# Side-chain substitutions in a minibinder against a Klebsiella nuclease-like protein

A binder at this site had to cover largely nonpolar β-strands while accommodating the charged side chains and backbone polar groups around them. The target was a PD-(D/E)XK nuclease-like domain-containing protein from Klebsiella pneumoniae, and the binder was a helical minibinder of 80 residues.

Target sequence: SHYWTDPETGELCRIRPDKRLKNHPVLLDVKKVADMERFSRHIEEFRYHVQDAMYREGTQQTTGVPHGFFFLAVSETIDCGRYPVRVFELDAQDVDTGYALYRRDLNTYHQCRETGDWGGFEVIKRPEWARKQDMYV

Starting binder sequence: RRRRERREAAIEAGLEAAESMFARARALGPPIDEDLLDLALETALVAFSVPFDDDDDDDDGDDIERLEREVRRQYEEFKQ

Predicted complex (target, then binder):
């Protein structure tokens, strides 16, 4: 796991990358899929573009080096000892959208903590980006 | 015998990963050059390891050399 304090909000953040390549500034995240053609739907459903943005930011904060992010999609179905495998990278628009969502959710969480009138009690909840997913479908 | 079948599947996984990267580069960039080749080789090695959940294959040297040769062949084909 990698931890950092977000410089704009002061909130403590954490990521757990599957693999960081030794010789390249690239994170590699293994995703097991049942159907390779549905992977783009899974990105939206599970907010992989938000994960992408958060992981890039966290790795840059902890290493000082901008990193790329690849999905290594591996089929759960093995036929005749073969694995269908694809490497995906989100396009710039989807990365930007994920970053905007990550920043908005982190800022919303921070504002709730700052303006909360809990008086010493805090209600712990999932990050806003996860809760926002619940609202859309 | 089962091990040989797993080794072939692992090589195929690595080749598919590298091919996916070269195909993307041809369509969208970045340029297909030696930096991309080196990245594809390292990514292919990660994909090679995915079919094995543990570290029971200490004798992967020949398979790794074969994978690297095939990835380099793909690279030359995609550069054209």
């Amino acid at each position: 796991s990698h931890y950092w304090t977000d410089p704009e909000t002061g909130e403590l953040c954490r990521i757990r990358p599957d693999k960081r390549l030794k010789n390249h500034p690239v994170l590699l995240d293994v995703k097991k899929v049942a159907d390779m053609e549905r992977f783009s739907r899974h990105i939206e459903e599970f907010r992989y573009h938000v994960q992408d943005a958060m992981y890039r930011e966290g790795t840059q904060q902890t290493t000082g080096v901008p990193h790329g992010f690849f999905f290594l999609a591996v089929s759960e179905t093995i036929d005749c000892g073969r694995y269908p495998v694809r490497v995906f990278e989100l396009d710039a628009q989807d990365v930007d959208t994920g970053y905007a969502l990550y920043r908005r959710d982190l800022n919303t969480y921070h504002q709730c903590r700052e303006t909360g009138d809990w008086g010493g009690f805090e209600v712990i909840k999932r990050p806003e980006w996860a809760r926002k997913q619940d609202m859309y479908v | 015998r089962r091990r040989r079948e797993r080794r072939e599947a692992a090589i195929e996984a690595g080749l598919e990963a590298a091919e996916s990267m070269f195909a993307r580069a041809r369509a969208l960039g970045p340029p297909i050059d030696e930096d991309l080749l080196d990245l594809a080789l390292e990514t292919a090695l990660v994909a090679f390891s995915v079919p094995f959940d543990d570290d029971d294959d200490d004798d992967d040297g020949d398979d790794i050399e074969r994978l690297e040769r095939e990835v380099r062949r793909q690279y030359e084909e995609f550069k054209q």

All structures, and all judgments of whether binding gained, lost or held its strength, came from computation rather than measurement. Each step was made on the best design so far and compared with it.

## Step 1. M21A, D38S and E42M

With M21A, D38S and E42M, predicted binding was much weaker, and the starting design was retained. No reliable complex emerged, so only the old contacts could be read. Binder M21, in helix 1, had rested on target V87. In helix 2, D38 had hydrogen-bonded to target H24, and E42 to the backbone of target K22 and N23. The substitutions shortened the first two side chains and made the third nonpolar, and any of these losses may have mattered.

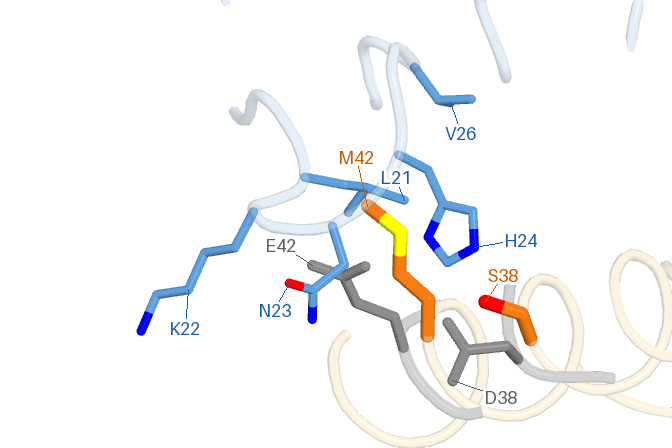
E42M and D38S overlaid on the earlier design's pose near target L21, K22, N23 and H24, with old side chains gray, new ones orange and target residues blue. Here and below, any dashes link polar atoms that lie close in one sampled model; a bond that most other predictions lack is treated as absent in the text.

## Step 2. L39V, E42K and A47R

Predicted affinity fell sharply with L39V, E42K and A47R, all in helix 2, and they were discarded. The variant could not be placed with confidence. Binder L39 had touched target H24 and F70, and A47 had faced target L72. Arginine probably suited that nonpolar spot poorly, while lysine at binder position 42 would have brought positive charge near target K22.

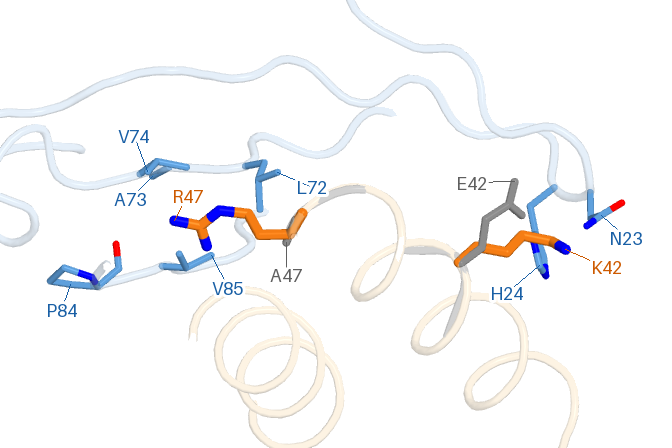
A47R and E42K superimposed on the earlier pose, with target N23, H24, L72, V74 and V85.

## Step 3. E16Q, E42Q and P51Y

The variant carrying E16Q, E42Q and P51Y was predicted to bind more tightly and became the best design so far. In helix 1, Q16 kept the glutamate's hydrogen bond to the backbone of target V85, added one to that of Y83, and lay along R82 and P84. An amide can both donate and accept hydrogen bonds, which suits exposed backbone.

In helix 2, the proline had touched only target Y83, whereas Y51 also reached V74 and V85 and hydrogen-bonded to the S75 backbone. Binder Q42 kept the backbone bond to target K22 but lost that to N23. The new contacts of Q16 and Y51 were plausible sources of the gain, although neither substitution was tested alone.

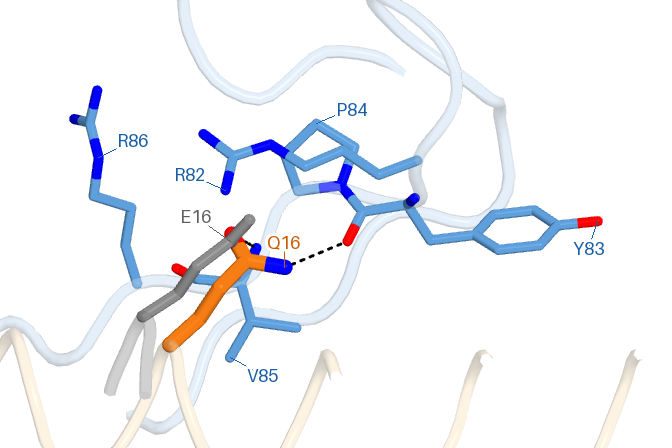
E16Q beside target R82, Y83, P84, V85 and R86.

## Step 4. D33T and D35S

D33T and D35S raised predicted affinity, and both were carried forward. Binder position 33, in a loop, had no persistent contact with the target before or after. Position 35, in helix 2, only grazed target H24 with either side chain. The contacts did not explain the gain, though removing negative charge from an acidic binder may have contributed.

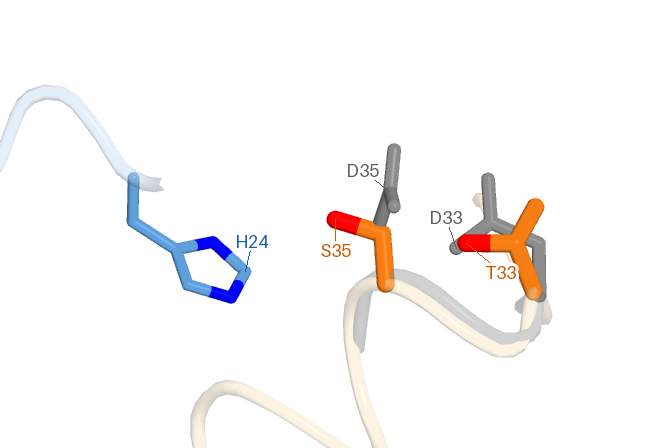
D35S and D33T, shown with target H24.

## Step 5. A9F, E12L and A47H

After A9F, E12L and A47H, the modelled interaction was far weaker, and the set was dropped. The binding mode was too uncertain to interpret. In helix 1, binder E12 had formed a salt bridge with target R82, which leucine could not do. Binder A9 and A47 had sat against target Y83 and L72, respectively, where rings may have been too bulky.

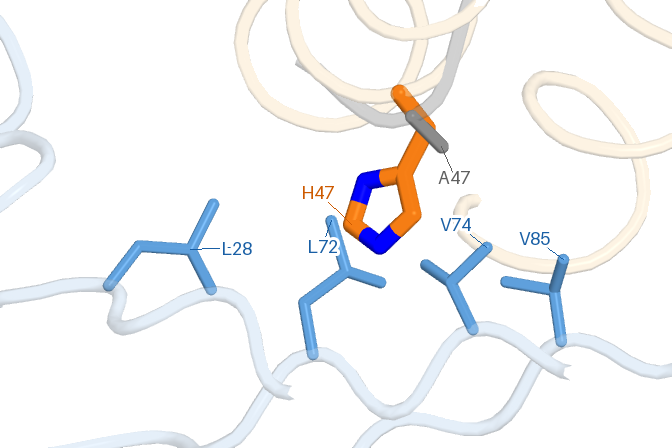
A47H laid onto the earlier pose among target L28, L72, V74 and V85.

## Step 6. Q16F and R24Y

Predicted binding was weaker with Q16F and R24Y, so neither was kept. Binder F16 lost the glutamine's backbone hydrogen bonds and only brushed target Y83 and V85. Further along helix 1, Y24 still touched target F70 but could not replace the arginine's salt bridge to target E89. The aromatic rings appeared to give up polar interactions without adding useful packing.

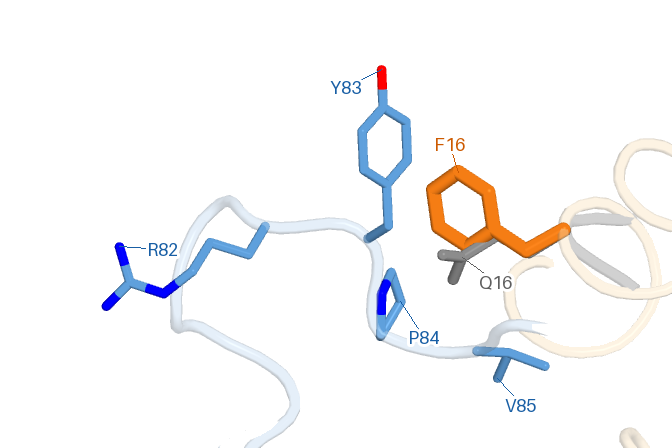
Q16F with target R82, Y83, P84 and V85.

## Step 7. A13R and Q16L

A13R and Q16L lowered predicted affinity and were set aside. In helix 1, R13 made fuller contact with target V85 than alanine had. Binder L16 touched only V85, without hydrogen bonds, and binder Y51 traded its contact with target Y83 for one with K32. Leucine is close to glutamine in size, which suggested that the amide mattered more than bulk.

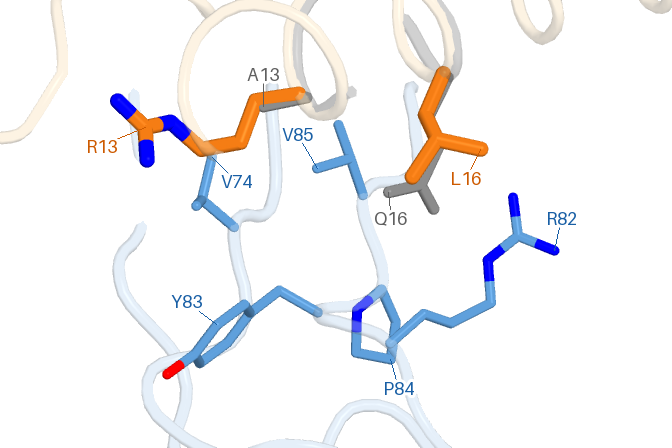
Q16L and A13R near target V74, R82, Y83, P84 and V85.

## Step 8. Q16H and V50K

The design with Q16H and V50K was predicted to bind much more weakly and was not pursued. Binder H16 hydrogen-bonded to target R82 but lost the backbone bonds to Y83 and V85, so polarity alone did not reproduce glutamine's contacts. In helix 2, V50 had lain against target V30 and V74, whereas K50 kept only V30. A charge beside these valines probably added to the cost.

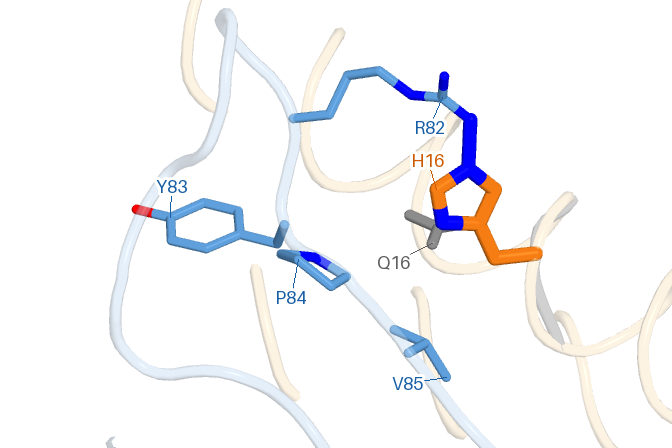
Q16H alongside target R82, Y83, P84 and V85.

## Step 9. Q16M and S20T

With Q16M and S20T, predicted affinity was lower, and the step 4 design remained the best so far. Binder M16 lay against target Y83 and P84 but made no backbone hydrogen bonds. One helical turn away, T20 still touched target V87 but lacked the serine's bond to its backbone. Like the other replacements for Q16, methionine lost the amide's bonds, although each came with a second substitution that could share responsibility.

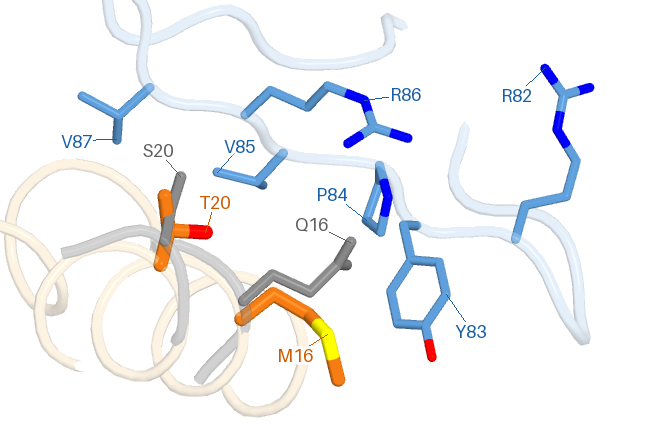
Q16M and S20T along the target segment from R82 to V87.

## Step 10. A9L and E12D

The modelled interaction got stronger with A9L and E12D, and both entered the best design so far. Binder L9 met target Y83, as alanine had, but offered the ring more nonpolar surface. The shorter D12 preserved the salt bridge to target R82. Elsewhere, binder Y51 picked up contact with target V85, while binder V46 and V50 lost target K19 and V30, respectively. Better coverage of Y83 was a possible explanation, but the substitutions were not separated.

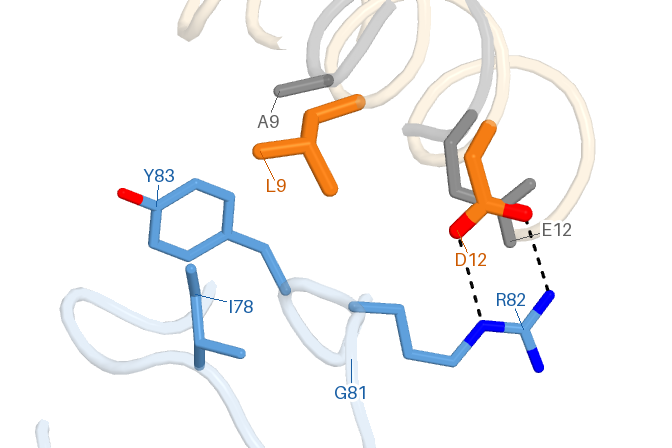
A9L and E12D with target I78, G81, R82 and Y83.

## Step 11. L9I, L39A and A47P

A large fall in predicted affinity followed L9I, L39A and A47P, and none was retained. Binder I9 and P47 still touched target Y83 and L72, respectively. Binder A39 stayed against target H24 but lost the backbone hydrogen bond to it. In helix 1, S20 lost its contacts with target V87, and M21 that with target F70. Proline lacks the backbone NH that a helix needs, so it may have distorted helix 2 and shifted the interface.

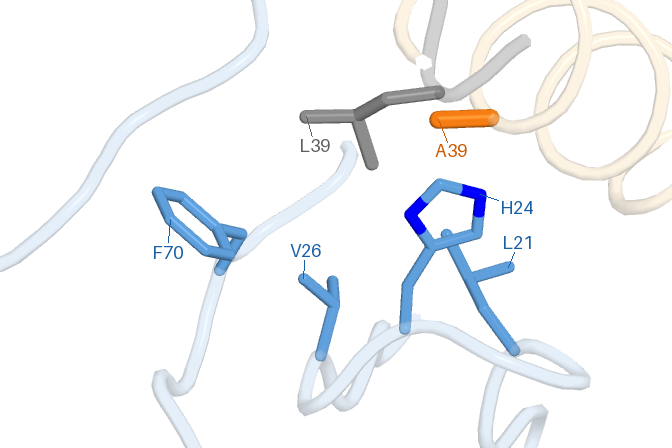
L39A near target L21, H24, V26 and F70.

## Step 12. D12H, A13V and Q42R

D12H, A13V and Q42R made predicted binding far weaker and were rejected. No dependable placement of the binder was found. Histidine removed the acidic partner of target R82, and arginine put a positive charge where binder Q42 had met target L21 and K22. Binder A13 had lain at the edge of contact with target V85, and valine is less favorable in a helix. Any of these could have contributed.

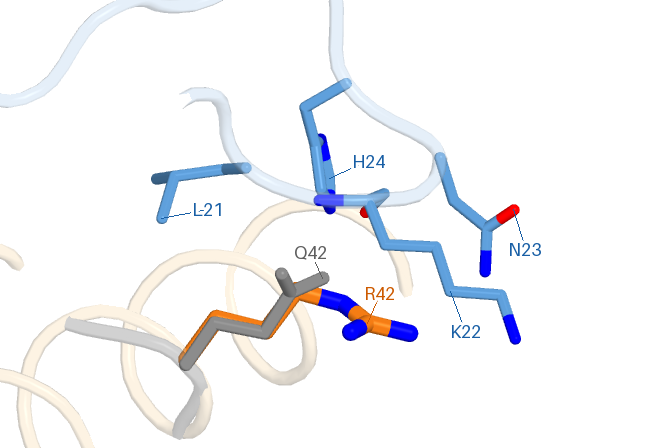
Q42R overlaid on the earlier pose beside target L21, K22, N23 and H24.

## Step 13. L39V, Q42G and Y51H

Predicted affinity was much lower for L39V, Q42G and Y51H, leaving the step 10 design in place. Binder H51 kept contact with target V74 and Y83 but lost V85 and the hydrogen bond to the S75 backbone. Binder G42 had no side chain to bond with target K22 and scarcely reached L21. Binder V39 touched target L21 and H24, but hydrogen bonds to H24 from binder positions 38 and 39 disappeared. Helix 2 thus seemed to lose polar anchoring at both ends of the site.

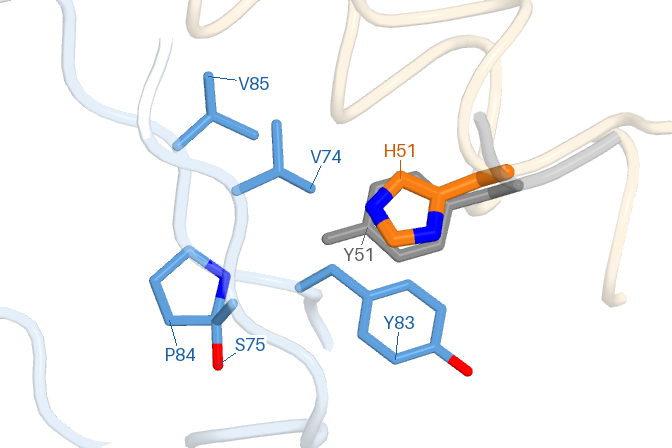
Y51H among target V74, S75, Y83, P84 and V85.

## Step 14. D12W and A17R

With D12W and A17R, the binder was predicted to bind far more weakly, and the pair was abandoned. The model gave no trustworthy arrangement of the complex. Tryptophan removed the carboxylate that had paired with target R82. Binder A17, in helix 1, had made slight contact with target L72, V85 and V87, a nonpolar cluster probably ill suited to a long, charged side chain.

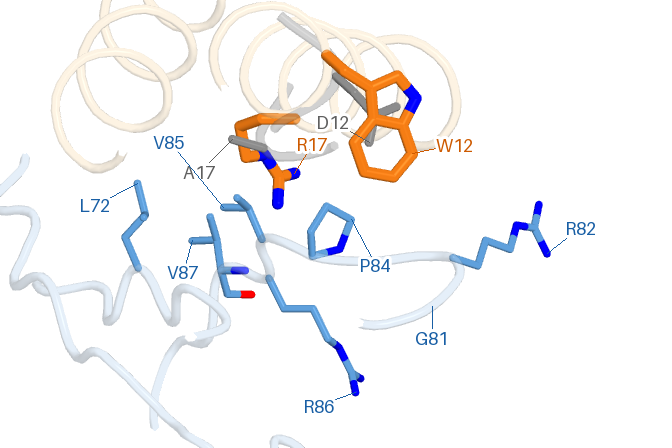
D12W and A17R superimposed on the earlier pose, with target L72, R82, V85 and V87.

## Step 15. S20A, L39M and T43I

Predicted affinity rose with S20A, L39M and T43I, giving a new best design so far. In helix 2, M39 reached target L21 and V26 as well as H24. Binder I43 kept the threonine's contact with target L28 and added L21. Binder A20 still touched target V87. Hydrogen bonds from binder positions 20 and 39, to target V87 and H24 respectively, were lost, so neither was indispensable. Broader hydrophobic coverage around target L21 probably outweighed those losses.

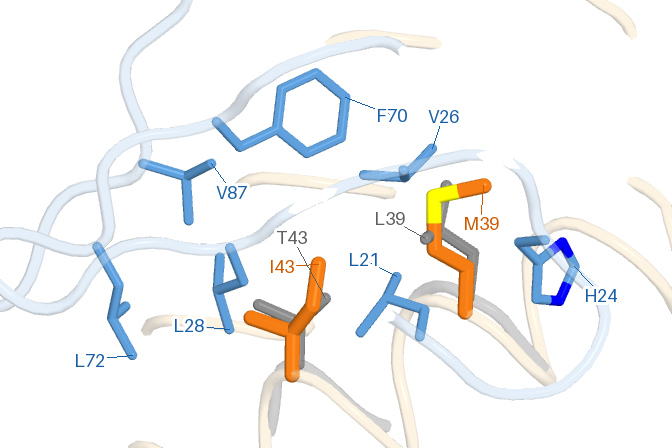
L39M and T43I with target L21, H24, V26, L28 and F70.

## Step 16. A13G, D57E and D60H

A13G, D57E and D60H weakened the modelled interaction and were not adopted. Binder position 13 only skimmed target V85, before and after. Positions 57, in a binder loop, and 60, in helix 3, had no lasting target contact. Elsewhere, binder D12, M39 and Y51 lost packing against target R82, V26 and V74, respectively. Glycine may have loosened helix 1, but the substituted residues' own contacts did not explain the result.

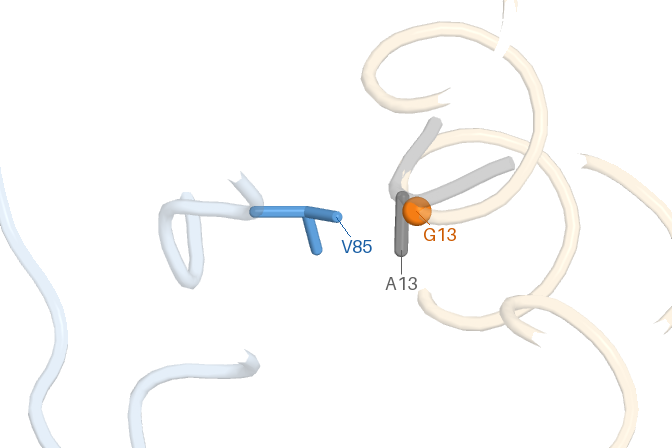
A13G next to target V85.

## The final design and what the target favored

The best design overall came from step 15 and combined A9L, E12D, E16Q, S20A, D33T, D35S, L39M, E42Q, T43I and P51Y. Its interface was modelled with confidence, and its predicted binding was far stronger than that of the starting design.

Final binder sequence: RRRRERRELAIDAGLQAAEAMFARARALGPPITESLLDMALQIALVAFSVYFDDDDDDDDGDDIERLEREVRRQYEEFKQ

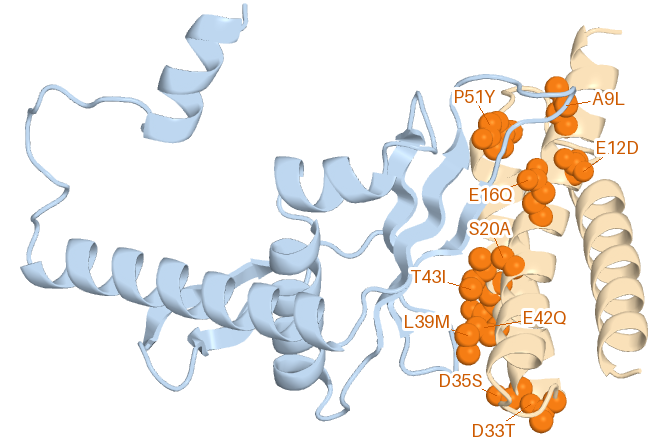
The whole final complex, with the target pale blue, the binder pale orange and side chains that differ from the start as orange spheres.

The predictions favored a nonpolar center, though these preferences were inferred from grouped substitutions. In the binder, M39 and I43 covered the target's L21, V26 and L28 patch, while V46, A47 and V50 lay over target L28, L72 and V74. Binder A20 and M21 met target V87, and L9 and Y51 met target Y83.

Around that center, the predictions favored matched polar groups. Binder Q16 supplied an amide for the backbone of target Y83 and V85, and binder Q42 and Y51 bonded to the backbone of target K22 and S75, respectively. An acid at binder position 12 paired with target R82, binder R24 with target E89, and binder D38 with target H24.

The predictions disfavored variants that replaced Q16 with nonpolar or aromatic residues, removed the acid at binder position 12, shortened position 39, or made position 42 basic. Bulk at binder positions 17 and 47, charge against the nonpolar strands, and glycine or proline introduced into the contacting helices also accompanied weaker predicted binding.